User: What surface of the target does the binder cover?

Reply: Mostly the side of a set of strands, with adjoining loops, on an SRPBCC domain-containing protein from Micrococcaceae. All structures and binding effects here come from computation, not experiment.

User: The binder is a nanobody, and numbering is sequential along each chain.

Target: MTDMPLFSHAPQDKPETDAQQPNTLVRVEAIVPVDILNACEGLVDYTDLWWPRNQRLSTDPEAQLVWDENSLFEIDEQGNVYLWGHNHGSEPPLKISILLENEAFPQHIATFTFTPHGAQSTRVDIRAEAPRPNHRITSSIWRDVLQSYSTFMGNRERAQRT

Starting binder: QVQLQESGGGLVQAGGSLRLSCAASGSISGISILGWYRQAPGKLRELVAAILGKGKILYADSVKGRFTISRDNAKNTVYLQMNSLKAEDTAVYYCNALKFTIDYEENYWGQGTQVTVSS

Step one mutates the binder's lysine 56 to histidine and isoleucine 102 to tyrosine. Lys56 in CDR2 hydrogen-bonds to target Gln64; Ile102 in CDR3 grazes target His86 and Asn87. Is predicted binding stronger or weaker?

Reply: Far weaker, with no reliable placement on the target. Either mutation could be responsible.

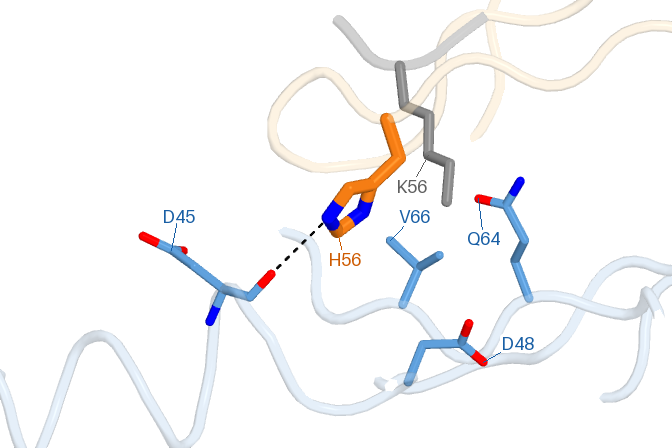
Lysine 56 to histidine near target Gln64 and Val66, with the old side chain gray, the new orange and the target blue. Each close-up shows one of several predicted models, with close polar atoms joined by dashes; a bond that most other predictions lack is treated as absent in the text.

User: Next come serine 32 to asparagine and lysine 56 to glutamine. Ser32 in CDR1 hydrogen-bonds to target Asp68 and rests against Phe73. Does this strengthen predicted binding?

Reply: No, it gets far weaker, and the pose is uncertain. Both original hydrogen bonds may suffer.

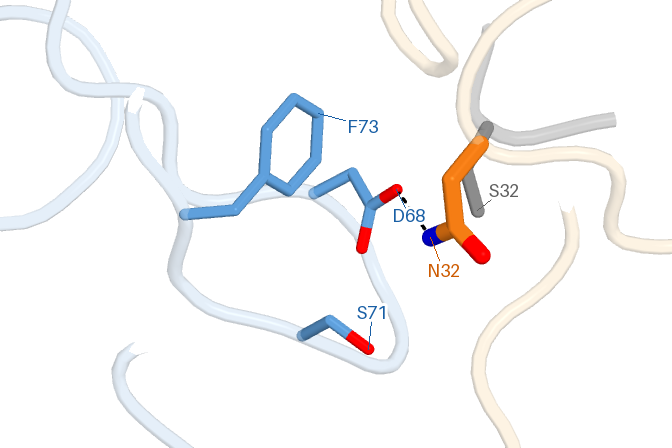
Serine 32 to asparagine near target Asp68 and Phe73.

User: Take serine 32 to glycine with threonine 101 to leucine. Thr101 in CDR3 bonds through its backbone to target His86. How does the modelled interaction change?

Reply: It is greatly diminished, with no dependable pose. Glycine lacks the hydroxyl that meets Asp68, though leucine may contribute.

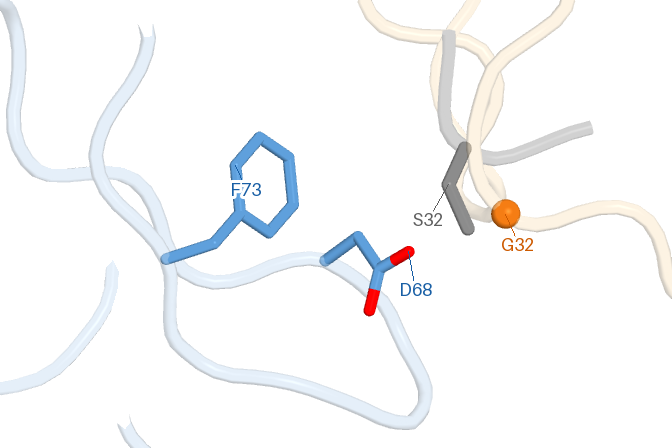
Serine 32 to glycine near target Asp68 and Phe73.

User: Pair serine 32 to glycine with phenylalanine 100 to tryptophan. Phe100 in CDR3 lies against target Ser71, Phe73, Val81 and Leu83, with a backbone bond to Asn70. Does the predicted association weaken or strengthen?

Reply: It weakens sharply, and no clear pose emerges. Tryptophan may fit poorly, but glycine alone could explain this.

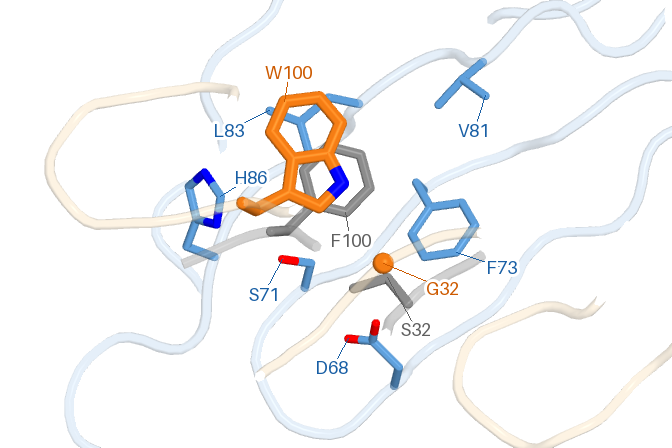
Phenylalanine 100 to tryptophan and serine 32 to glycine near target Asp68, Phe73 and Leu83.

User: Leu52 in CDR2 touches target Val66 and Ile75. Is predicted binding preserved with leucine 52 to methionine and phenylalanine 100 to histidine?

Reply: No, it's greatly reduced, leaving the placement unresolved. Polar histidine may suit that greasy patch poorly, though methionine's effect is unknown.

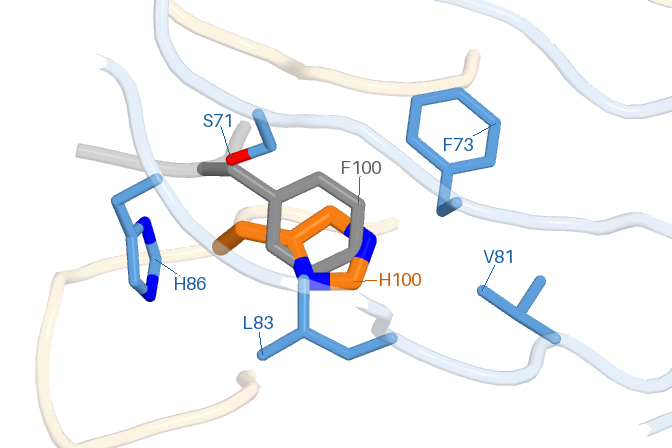
Phenylalanine 100 to histidine near target Phe73, Val81 and Leu83.

User: Leu58 in CDR2 contacts target Gln64 and Ile75. With leucine 58 to arginine and threonine 101 to serine, might we expect poorer binding?

Reply: No; it is predicted to bind better, and becomes the running best. Arg58 hydrogen-bonds to the backbones of target Glu62 and Ile75, and Ser101 keeps the His86 bond. Binder Lys56 trades Gln64 for the Asp45 backbone, while Lys54 loses its bond to target Trp67. Arginine may suit these acidic surroundings, but neither mutation is isolated.

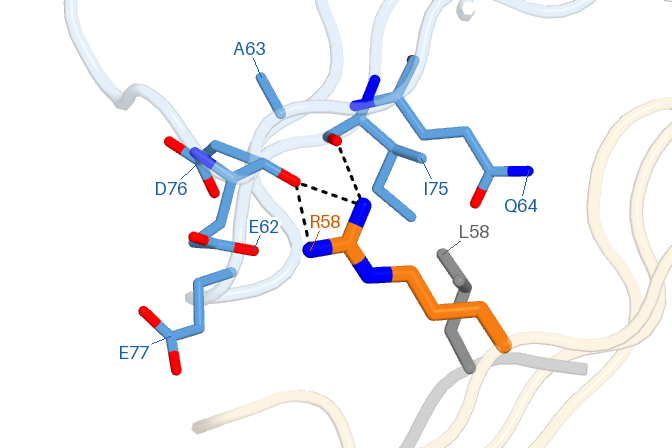
Leucine 58 to arginine near target Glu62, Gln64 and Ile75.

User: On that design, does serine 32 to aspartate, beside target Asp68, give stronger or weaker predicted binding?

Reply: Weaker. Asp32 hydrogen-bonds to target Asn70, but the Asp68 bond and Phe73 contact disappear. Repulsion between the two aspartates probably adds to the cost.

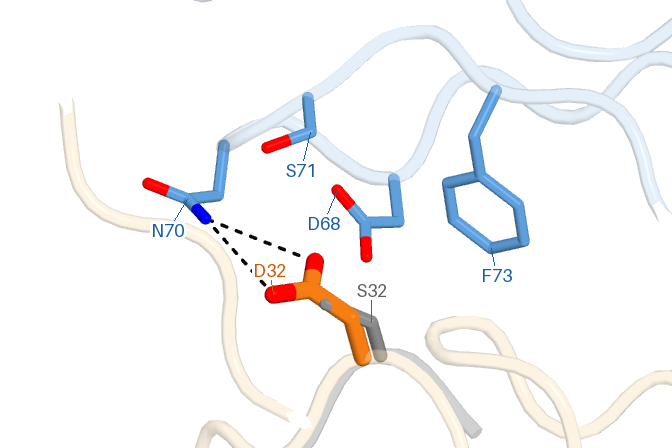
Serine 32 to aspartate near target Asp68 and Asn70.

User: Do leucine 52 to glycine and glutamate 105 to glutamine strengthen modelled binding? Glu105 in CDR3 has no steady target contact.

Reply: No, it gets far weaker, without a credible pose. Losing leucine's hydrophobic contacts is the likelier cause.

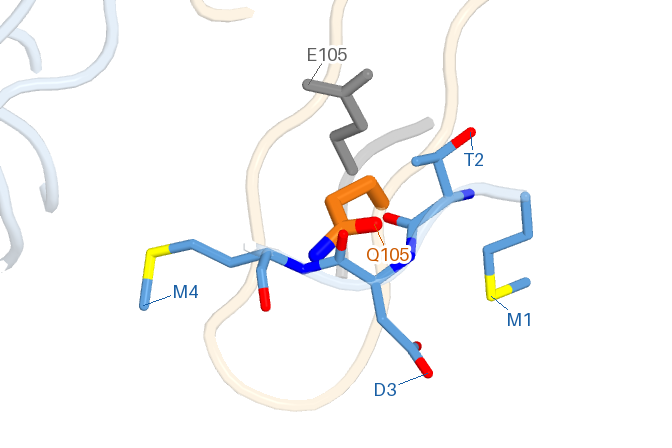
Glutamate 105 to glutamine, overlaid on the earlier pose, near target Thr2 and Asp3.

User: How do phenylalanine 100 to methionine and tyrosine 104 to asparagine alter the predicted interaction? Tyr104 in CDR3 has no lasting target contact.

Reply: It is much diminished, with no settled placement. Methionine is hydrophobic but may not replace a flat ring; asparagine could also disturb the loop.

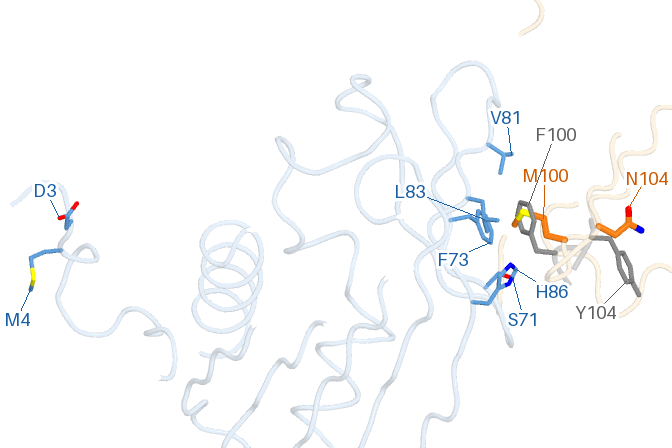
Phenylalanine 100 to methionine and tyrosine 104 to asparagine near target Met4, Phe73 and Leu83.

User: Do phenylalanine 100 to lysine and isoleucine 102 to glutamine, at the edge of target His86, weaken or strengthen the computed association?

Reply: They weaken it greatly, and the pose is unclear. Burying lysine's charge among hydrophobic residues is probably costly.

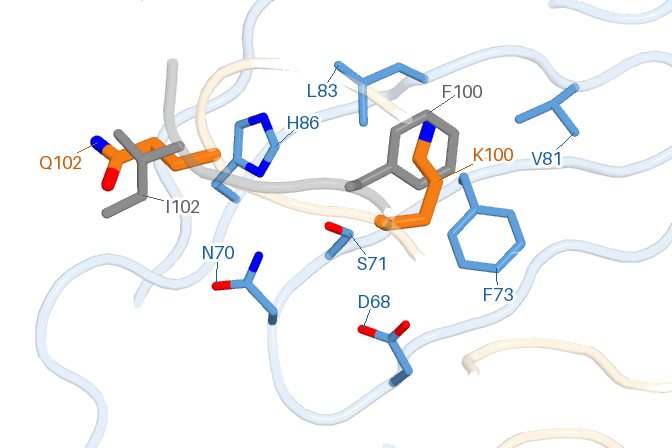
Phenylalanine 100 to lysine and isoleucine 102 to glutamine near target Phe73 and His86.

User: Leu98 in CDR3 leans on target Val81. Is predicted binding preserved with leucine 98 to isoleucine and phenylalanine 100 to tyrosine?

Reply: No, it falls steeply, with no trustworthy pose. Tyrosine's hydroxyl or isoleucine's branching may not fit.

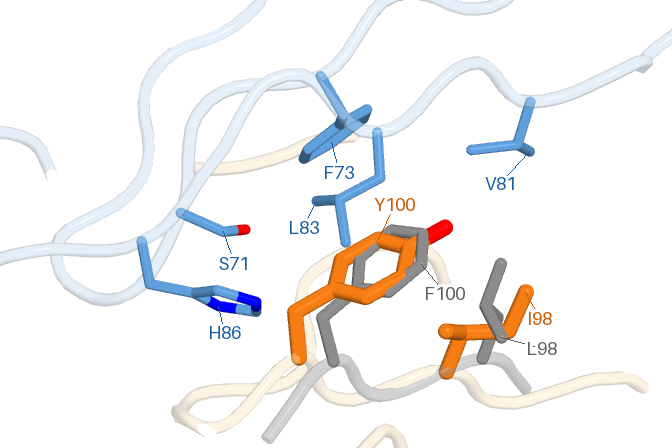
Phenylalanine 100 to tyrosine and leucine 98 to isoleucine near target Phe73 and Val81.

User: Might phenylalanine 100 to aspartate with tyrosine 104 to phenylalanine bind more poorly?

Reply: Yes, far poorer binding is expected, and placement is uncertain. Aspartate presumably leaves Phe100's patch uncovered and brings an unwelcome charge.

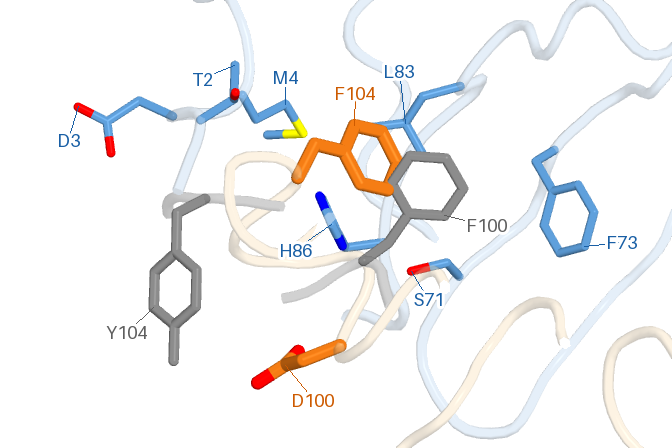
Phenylalanine 100 to aspartate and tyrosine 104 to phenylalanine, overlaid on the earlier pose, near target Met4 and Phe73.

User: With serine 32 to tyrosine and tyrosine 104 to tryptophan, is predicted binding stronger or weaker?

Reply: Far weaker, with no convincing pose. A ring may crowd target Asp68 and Phe73, though tryptophan could share the blame.

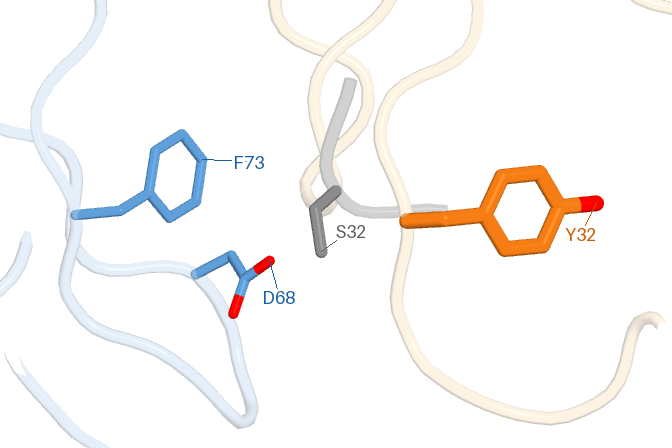
Serine 32 to tyrosine near target Asp68 and Phe73.

User: Does leucine 98 to glutamine alone, against target Val81, strengthen predicted binding?

Reply: Yes, and it joins the running best. Gln98 only brushes Val81, so tight packing there seems unnecessary. The contacts don't explain the gain.

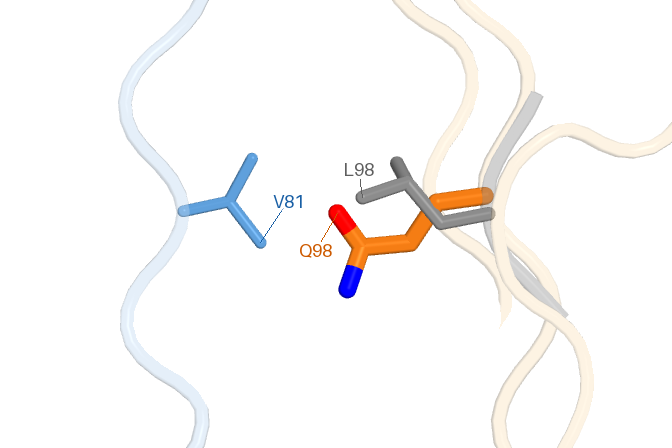
Leucine 98 to glutamine near target Val81.

User: Neither Gly55 nor Ile57 in CDR2 steadily touches the target. How do glycine 55 to serine and isoleucine 57 to leucine alter the modelled interaction?

Reply: It is enhanced, and both are kept. Ser55 makes no steady contact and Leu57 grazes target Gln64. Binder Leu47 loses its backbone bond to Gln78, and Lys54 its salt bridge to Asp45. The benefit may lie in loop shape, since contacts don't account for it.

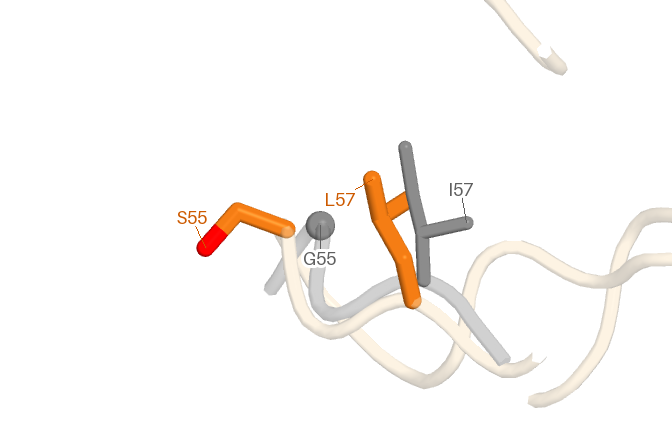
Isoleucine 57 to leucine and glycine 55 to serine, with no target residue close enough to draw.

User: Ile31 in CDR1 has no steady target contact, and Arg58 bonds to the backbone of target Glu62. Do isoleucine 31 to methionine and arginine 58 to methionine weaken or strengthen the predicted association?

Reply: They strengthen it, giving a new running best. Met31 has no steady contact, while Met58 lies along target Gln64, Ile75 and Asp76. Binder Ile33 loses contact with Ile75 and Val81, and Leu52 with Phe73. Position 58 may favor a long, flexible side chain regardless of charge, though Met31 could contribute.

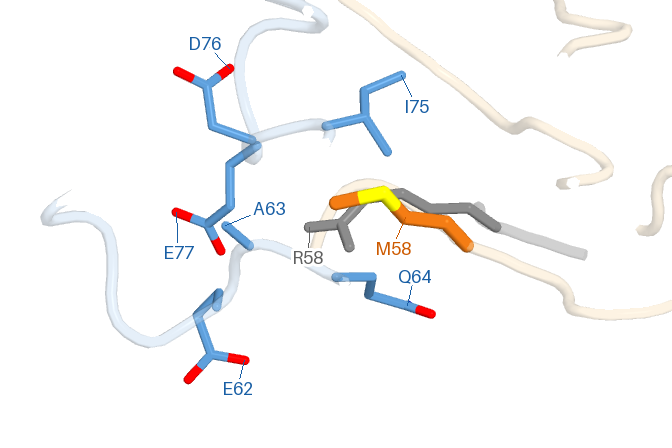
Arginine 58 to methionine near target Gln64, Ile75 and Asp76.

User: Is predicted binding preserved with serine 32 to leucine, where serine still bonds to target Asp68?

Reply: No, it's greatly reduced, with no reliable pose. Leucine is bulkier and has no hydroxyl, suggesting this spot needs a small hydrogen-bond donor.

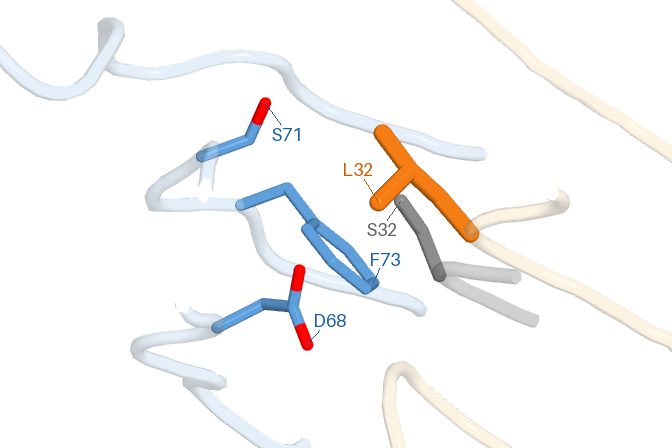
Serine 32 to leucine near target Asp68 and Phe73.

User: Leu52 now touches target Gln64, Val66 and Ile75, and Leu57's backbone bonds to Gln64. Might leucine 52 to glycine with leucine 57 to arginine bind more poorly?

Reply: Yes, far poorer binding is expected, and the pose is unresolved. Both Gly52 variants fare badly, which points to lost packing, although each carries another mutation.

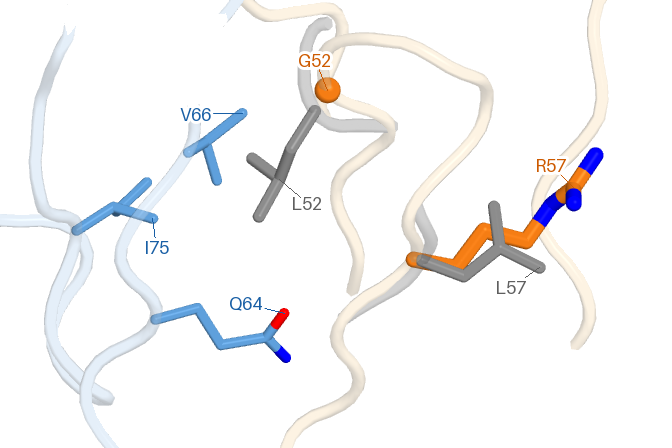
Leucine 52 to glycine and leucine 57 to arginine, overlaid on the earlier pose, near target Gln64, Val66 and Ile75.

User: Which design is best overall?

Reply: The one carrying Met31, Ser55, Leu57, Met58, Gln98 and Ser101. It has a confidently modelled interface and is predicted to bind far better than the start.

Its sequence: QVQLQESGGGLVQAGGSLRLSCAASGSISGMSILGWYRQAPGKLRELVAAILGKSKLMYADSVKGRFTISRDNAKNTVYLQMNSLKAEDTAVYYCNAQKFSIDYEENYWGQGTQVTVSS

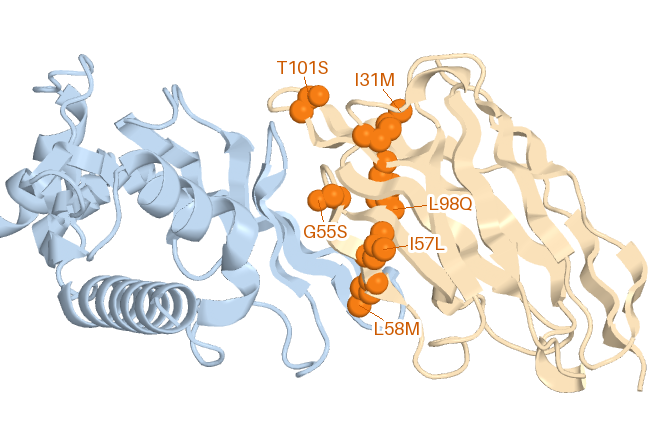
The final complex, with the target pale blue, the binder pale orange and the mutated side chains as orange spheres.

User: What does this target want from a binder?

Reply: The predictions favor hydrophobic cover for its strands: binder Phe100 on target Phe73, Val81 and Leu83, Leu52 on Val66 and Ile75, and a long side chain such as Met58 along Gln64 and Ile75. They also favor small, polar Ser32 against target Asp68, and glutamine over leucine at binder position 98. Binder Tyr37 bonds to the backbone of target Gly79, while the backbones of Leu57 and Ser101 hold Gln64 and His86.

They argue against bulk or negative charge at binder position 32, and against replacing Leu52 or Phe100, though the evidence for those two comes entirely from paired mutations.